The binder covers a largely helical surface of its target, an Hpt domain-containing protein from unclassified Synechococcaceae. A patch of aromatic and aliphatic side chains lies in the middle of this surface, with polar and acidic residues around it. The binder is a 63-residue minibinder that meets it with two helices and the loop between them. All structures and binding outcomes here are in silico predictions from a model's assessment of the interface, not measurements.

Target sequence: MNGFLESDLFSALPPIPPPSLINWERLRHIAGVDPDFPRVLVQAFVDNGLEQLALLHQALQDQDLSQLAVLAHGLRGSGGNVGSEAFEGLAQRLEGLVHPLVHPLVHPERTEPAPIALEGIPAIQEALIAQAGSLVDEMEAMLHSIEQELRSTDD

Starting binder sequence: SKEEELEILKKLIRIFLSFFFPEGSPFSEKREKRAEKFLKELKSRFKKKNIDFEKVFNEVFNQ

Modelled complex:
Amino acid sequence: MNGFLESDLFSALPPIPPPSLINWERLRHIAGVDPDFPRVLVQAFVDNGLEQLALLHQALQDQDLSQLAVLAHGLRGSGGNVGSEAFEGLAQRLEGLVHPLVHPLVHPERTEPAPIALEGIPAIQEALIAQAGSLVDEMEAMLHSIEQELRSTDD
Amino acid sequence: SKEEELEILKKLIRIFLSFFFPEGSPFSEKREKRAEKFLKELKSRFKKKNIDFEKVFNEVFNQ
């Protein structure tokens, strides 16, 4: 072989810019009290979101499904409020992933019989916890991307 | 118009509450300091708009 690395070939491709993670036009209509305020709002979203994601990491370590559900619900609302449908979607997927595991414990008077309690099968719960962890990691990476987008916007 | 500015303020207060007072989060001194700074900035941007900021805030907060 001629000795170059395959990564050199990939570096020759032009970068494809990612789509915007923040709907800036919508945000200016909602938060456009002056030209700078949309940027202040997005920075506050990132800062508070990173704090909430640290709490989610702790909840994952503790396997605290109720806390995961509560935190995911709040992040879904925050993402929607800042105009990030992509972040909102990740939070919604996380909330939906853990919701069935929490609800069978809090609804004992179901009118229909539940076929199988999924939280009682260790392999299934382990897989769901791993999926939740992957979603939290994806959300964290997205907040960093949003912060980079914030620094590149000059409008 | 004053009605449009009032609705903008209400939306911004709801967003503020969702960012800084999320359900299930324990006390955070760092977050509270950021909340105080953000709220002061929000209030100052509506100071010249002849809106009773505290009254609107309390209306949204008590919903």

At the start, the binder's first helix sets Leu12 and Phe19 against the hydrophobic patch, and its loop passes the target's Gln52, Gln67 and Val70. Its second helix adds Phe38 and arginines that pair with the target's Asp34 and Glu51. Each mutant is made from the running best, initially this design, and compared with it.

## Mutant 1: Ile8Lys

Provided Ile8Lys is present, the binder's hold on the target is predicted to tighten. In the first helix, isoleucine only grazes the target's Ile30, while lysine brushes His29, Ile30 and Gly32. A flexible, polar side chain may suit this edge position, though such light contacts explain little. The substitution is carried forward.

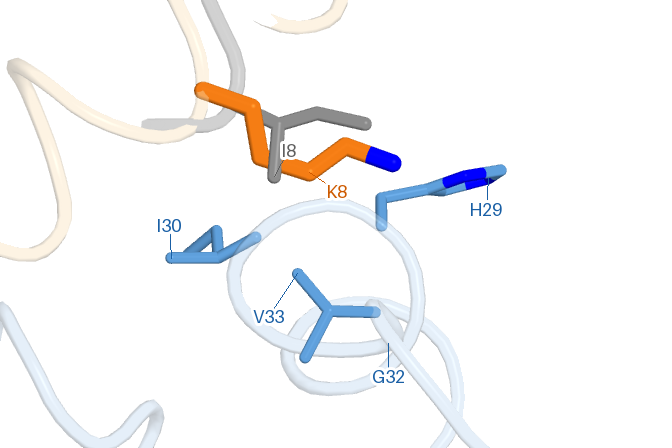
Ile8Lys, with the old side chain in gray, the new one in orange, and the target's His29, Ile30, Gly32 and Val33 in blue. Each close-up shows one of several predicted models, with close polar atoms joined by dashes; only those that persist from model to model count as bonds in the text.

## Mutant 2: Phe19Leu

The modelled interface with Phe19Leu is likely worse than that of the running best. Phe19 reaches from the first helix to the target's Leu41, Ala44, Phe45, Ser78 and Val82. Leucine keeps only Phe45 and Val82, and a new backbone hydrogen bond to the target's Asn48 apparently does not compensate in this background. Phenylalanine stays.

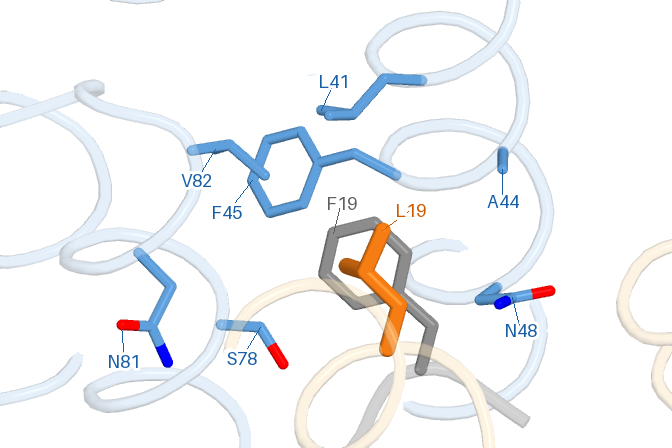
Phe19Leu among the target's Leu41, Ala44, Phe45, Asn48, Ser78 and Val82.

## Mutant 3: Lys11Asp

Predicted binding after Lys11Asp is far worse than that of the running best. Both side chains rest on the target's Ile30 from the first helix. Elsewhere, the binder's Phe19 loses the target's Leu41, and the binder's Glu41 nears the like-charged target residue Asp34. The local contacts do not explain so large a drop, and the mutant is set aside.

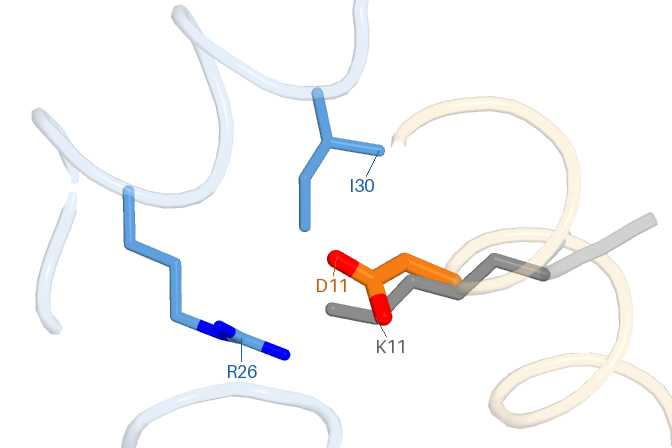
Lys11Asp beside the target's Arg26 and Ile30.

## Mutant 4: Lys11Asp and Glu41Lys

With Lys11Asp and Glu41Lys, the modelled binder appears to bind much less tightly. Asp11 now scarcely reaches the target's Ile30. In the second helix, Lys41 lies against the target's Phe37 and Val40, where glutamate only skimmed Phe37. That added packing does not rescue a design carrying Asp11 here, and neither substitution is kept.

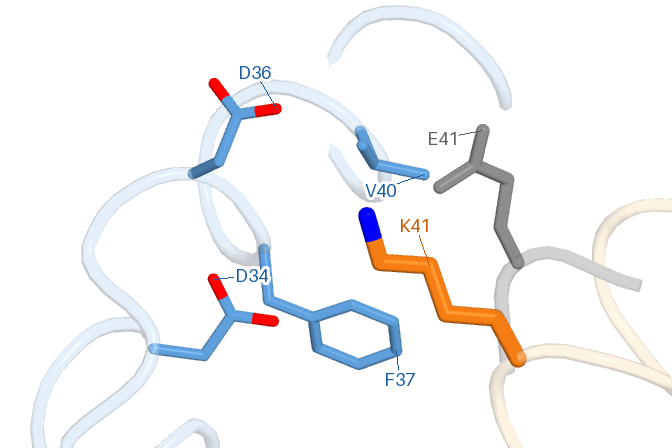
Glu41Lys near the target's Asp34, Asp36, Phe37 and Val40.

## Mutant 5: Gln63Glu

Once Gln63Glu is present, the binder's hold is expected to loosen greatly. This last residue of the binder has no lasting contact with the target in either form. Some packing shifts elsewhere, and extra negative charge might be unwelcome near an acidic target, but the contacts offer no direct explanation. Glutamine is retained.

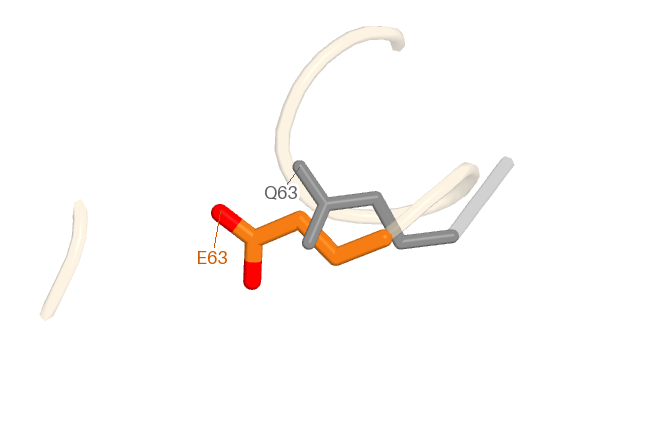
Gln63Glu, with the old binder laid onto the new pose and no target residue near enough to draw.

## Mutant 6: Phe19Thr and Ser25Gln

The computed interface with Phe19Thr and Ser25Gln is likely worse than that of the running best. Thr19 touches the target's Ala44 and Asn48 but gives up Leu41, Phe45, Ser78 and Val82. In the loop, Gln25 trades serine's hydrogen bond to the target's Gln52 for glancing contacts. Either loss could be responsible, and both substitutions are dropped.

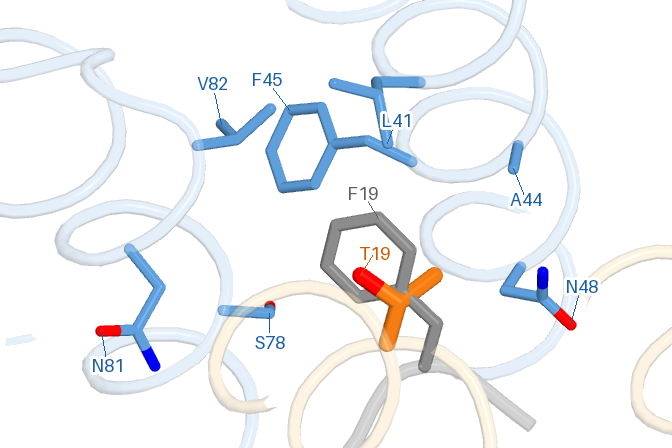
Phe19Thr among the target's Leu41, Ala44, Phe45, Asn48, Ser78 and Val82.

## Mutant 7: Glu41Lys and Arg45Met

Binding after Glu41Lys and Arg45Met is predicted to be worse than that of the running best. Lys41 again lies on the target's Phe37 and Val40. One turn along the second helix, Met45 still touches the target's Asp34 and Phe37 but cannot form arginine's salt bridge to Asp34. The missing charge pair is a plausible cause, though it is not tested alone. The running best stands.

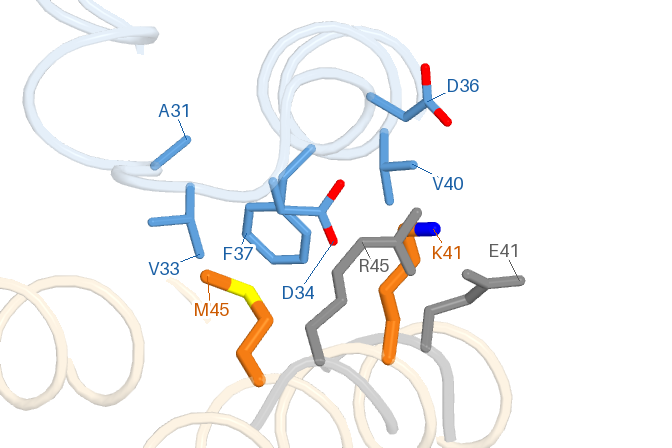
Arg45Met and Glu41Lys with the target's Ala31, Val33, Asp34, Phe37 and Val40.

## Mutant 8: Leu17Ile and Phe19Leu

With Leu17Ile and Phe19Leu, the binder appears in the prediction to bind less tightly. Position 17 of the first helix makes no stable target contact before or after. Leu19 reaches the target's Ala44, Phe45 and Val82 and bonds through its backbone to Asn48, but loses Leu41 and Ser78. The result resembles Phe19Leu alone, and the pair is discarded.

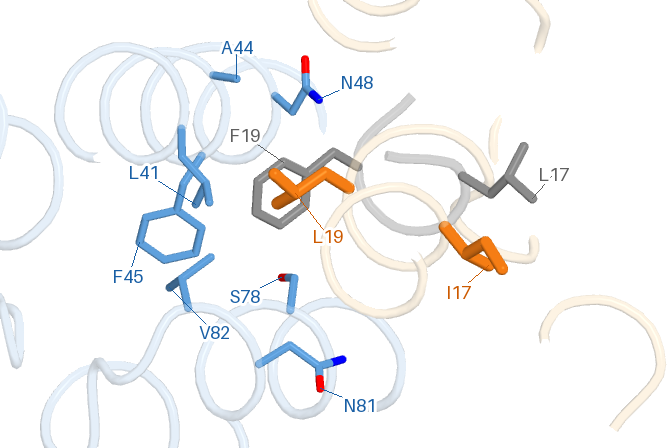
Phe19Leu and Leu17Ile with the target's Leu41, Ala44, Phe45, Asn48 and Val82.

## Mutant 9: Phe19Leu and Arg45Met

When Phe19Leu and Arg45Met are both present, the predicted hold loosens sharply. Leu19 gives up the target's Leu41, Ala44 and Ser78, while Met45 loses the target's Val33 and the salt bridge to Asp34. The drop exceeds that of Phe19Leu alone, suggesting that removing the arginine has a cost of its own. Neither substitution is kept.

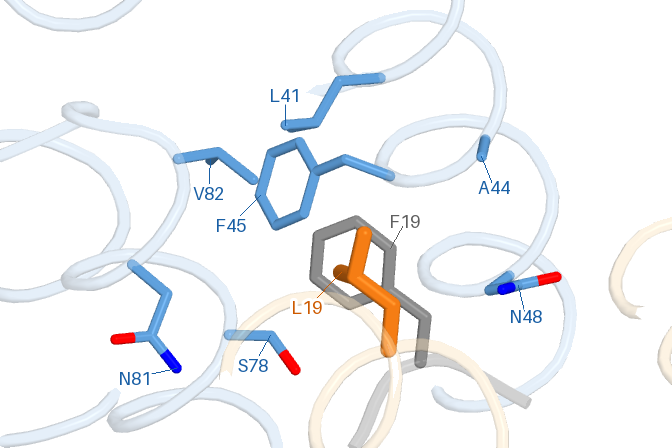
Phe19Leu facing the target's Leu41, Ala44, Phe45, Ser78 and Val82.

## Mutant 10: Glu23Pro and Phe38Ile

The modelled interface with Glu23Pro and Phe38Ile is likely better than that of the running best. In the loop, glutamate only brushes the target's Val70 and Leu71, whereas proline settles on Val70 and Gly74 and may stiffen the backbone. In the second helix, Ile38 keeps the target's Phe37, Val40 and Leu41 but releases Ala44. The credit cannot be divided, and both substitutions are carried forward.

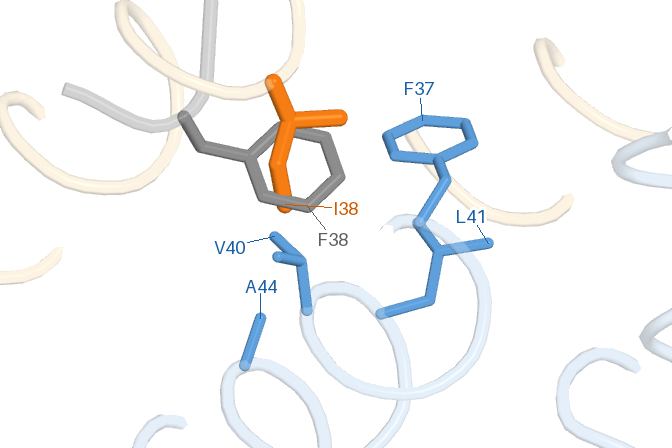
Phe38Ile against the target's Phe37, Val40, Leu41 and Ala44.

## Mutant 11: Lys11Asp

Predicted binding after Lys11Asp is on par with that of the new running best. Aspartate keeps the contact with the target's Ile30, and the binder's Arg14 gains a backbone hydrogen bond to the target's Asn81. The heavy penalty of mutant 3 therefore seems to depend on the rest of the binder. With no gain, Lys11 stays.

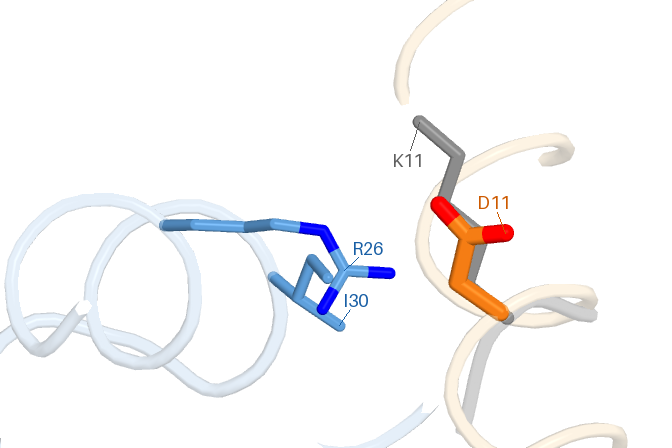
Lys11Asp next to the target's Arg26 and Ile30.

## Mutant 12: Phe19Leu

With Phe19Leu, the modelled binder now appears to bind more tightly. Leucine keeps the target's Phe45 and the backbone hydrogen bond to Asn48, but sheds Leu41, Ala44, Ser78 and Val82. Meanwhile the binder's Arg31 gains a hydrogen bond to the target's Gln52. Only Pro23 and Ile38 distinguish this sequence from mutant 2, so one or both may let the binder settle better around a smaller side chain. Leu19 is carried forward.

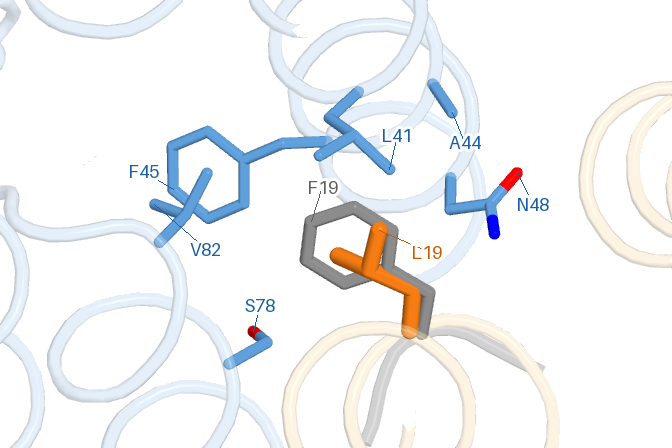
Phe19Leu with the target's Leu41, Ala44, Phe45, Asn48, Ser78 and Val82.

## Mutant 13: Leu19Gln

Provided Leu19Gln is present, the binder's hold is expected to loosen. Glutamine retains leucine's contacts, adds the target's Ala44 and hydrogen-bonds to the backbone of its Leu41. However, the binder's Arg31 loses the target's Gln52, and Ile38 comes off Leu41. Burying an amide in the hydrophobic patch probably costs more than the new bond returns. Leucine stays.

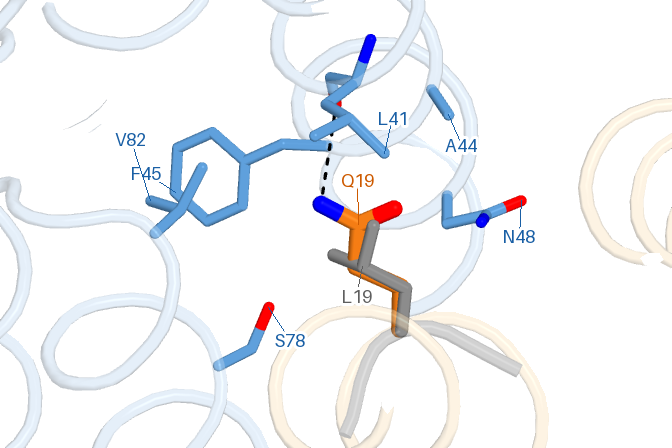
Leu19Gln among the target's Leu41, Ala44, Phe45 and Asn48.

## Mutant 14: Ser25Lys and Ile38Tyr

The computed interface with Ser25Lys and Ile38Tyr is likely far worse than that of the running best. Lys25 bonds to the backbone of the target's Val70 instead of to Gln52. Tyr38 leaves the target's Phe37, Val40 and Leu41 for Gln43, Ala44 and a hydrogen bond to Asp47. The whole binder shifts, perhaps because two anchors are disturbed at once, and both substitutions are dropped.

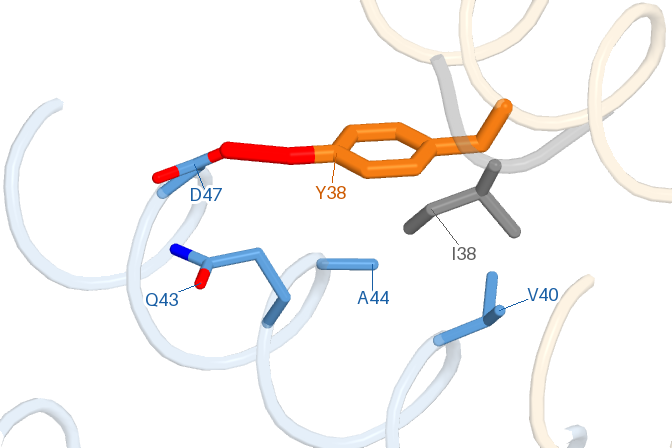
Ile38Tyr near the target's Val40, Gln43, Ala44 and Asp47, with the old binder laid onto the new pose.

## Mutant 15: Pro22His

Binding after Pro22His is predicted to be on par with that of the running best. This loop proline rests on the target's Gln52, whereas histidine hydrogen-bonds to it and touches Gly74. In exchange, the binder's Pro23 loses its packing and Gly24 its backbone bond to the target's Gln67. Gains and losses seem to cancel, and Pro22 remains.

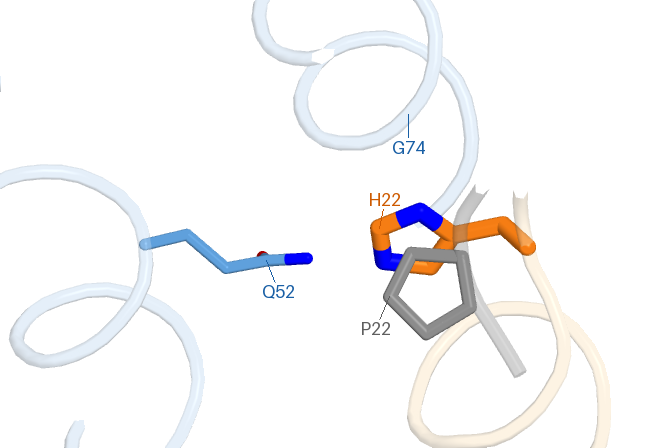
Pro22His beside the target's Gln52 and Gly74.

## Mutant 16: Gly24Arg and Arg45Tyr

With Gly24Arg and Arg45Tyr, the modelled binder appears to bind far less tightly. In the loop, Arg24 loses glycine's backbone bond to the target's Gln67 and lies on Val70, which the binder's Pro23 vacates. Tyr45 keeps a hydrogen bond to the backbone of the target's Ala31 but loses Phe37 and the Asp34 salt bridge. Either site could account for the drop, and neither substitution is kept.

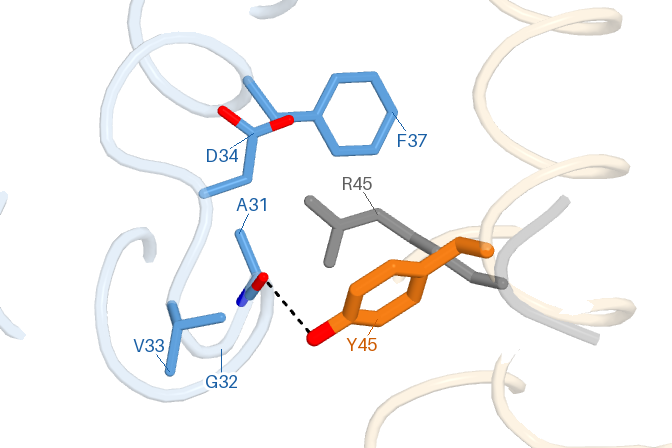
Arg45Tyr near the target's Ala31, Asp34 and Phe37.

## Mutant 17: Ser18Thr

With Ser18Thr in place, the binder's grip is predicted to stay about the same. In the first helix, serine lies against the target's Ser78 and Asn81, and threonine against Gly77 and Ser78. Either small hydroxyl side chain seems to fit, and serine is retained.

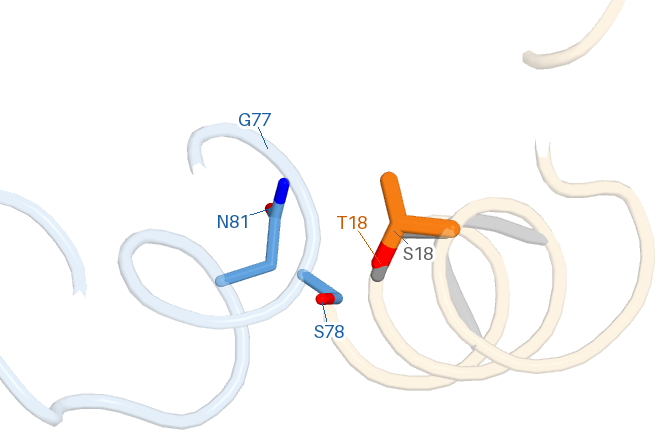
Ser18Thr beside the target's Gly77, Ser78 and Asn81.

## Mutant 18: Lys37Arg

The modelled interface with Lys37Arg is likely about equal to that of the running best. In the second helix, lysine has no persistent target contact, while arginine reaches the target's Val40. The charge is unchanged and the extra contact apparently adds little, so Lys37 stays.

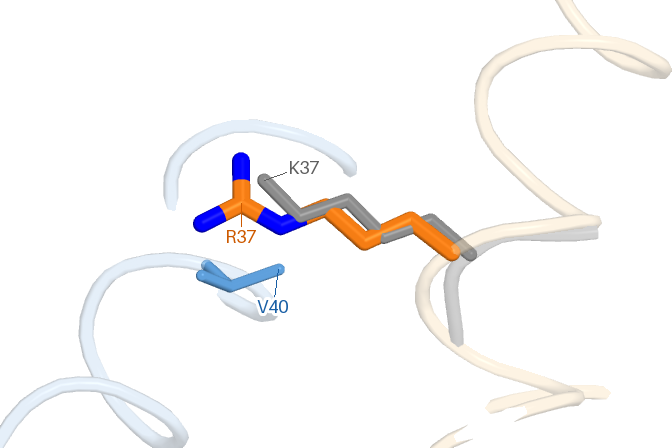
Lys37Arg next to the target's Val40.

## The resulting design

The overall best is mutant 12, which carries Ile8Lys, Phe19Leu, Glu23Pro and Phe38Ile. It is predicted to bind far better than the starting design, and its interface is modelled with confidence.

Final binder sequence: SKEEELEKLKKLIRIFLSLFFPPGSPFSEKREKRAEKILKELKSRFKKKNIDFEKVFNEVFNQ

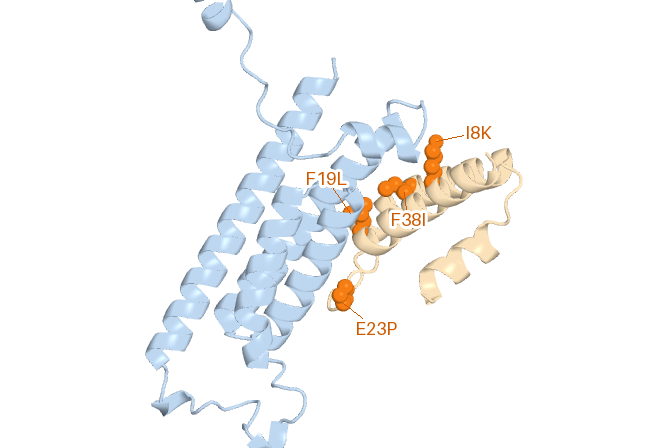
The whole final complex, with the target in pale blue, the binder in pale orange and the side chains that differ from the start as orange spheres.

## What this target wants

The predictions favor nonpolar side chains at binder positions 12, 15, 19, 38 and 42, covering the target's Phe37, Leu41 and Phe45, although only 19 and 38 are varied here. The preferred size depends on context: position 19 does better as phenylalanine alongside Glu23 and Phe38, but as leucine alongside Pro23 and Ile38.

Around that core, they favor lysine at binder position 8, serine or threonine at 18, and a compact Pro23, Gly24 and Ser25 loop against the target's Val70, Gln67 and Gln52. Arginines at binder positions 34 and 45 pair with the target's Glu51 and Asp34, respectively.

The predictions argue against polar side chains at binder position 19. On the evidence of double mutants only, they also argue against long side chains at 24 or 25, tyrosine at 38, and replacing Arg45. New acidic residues on the binder call for caution: Glu63 is costly in its one test, and Asp11 is costly in one background and merely neutral in another.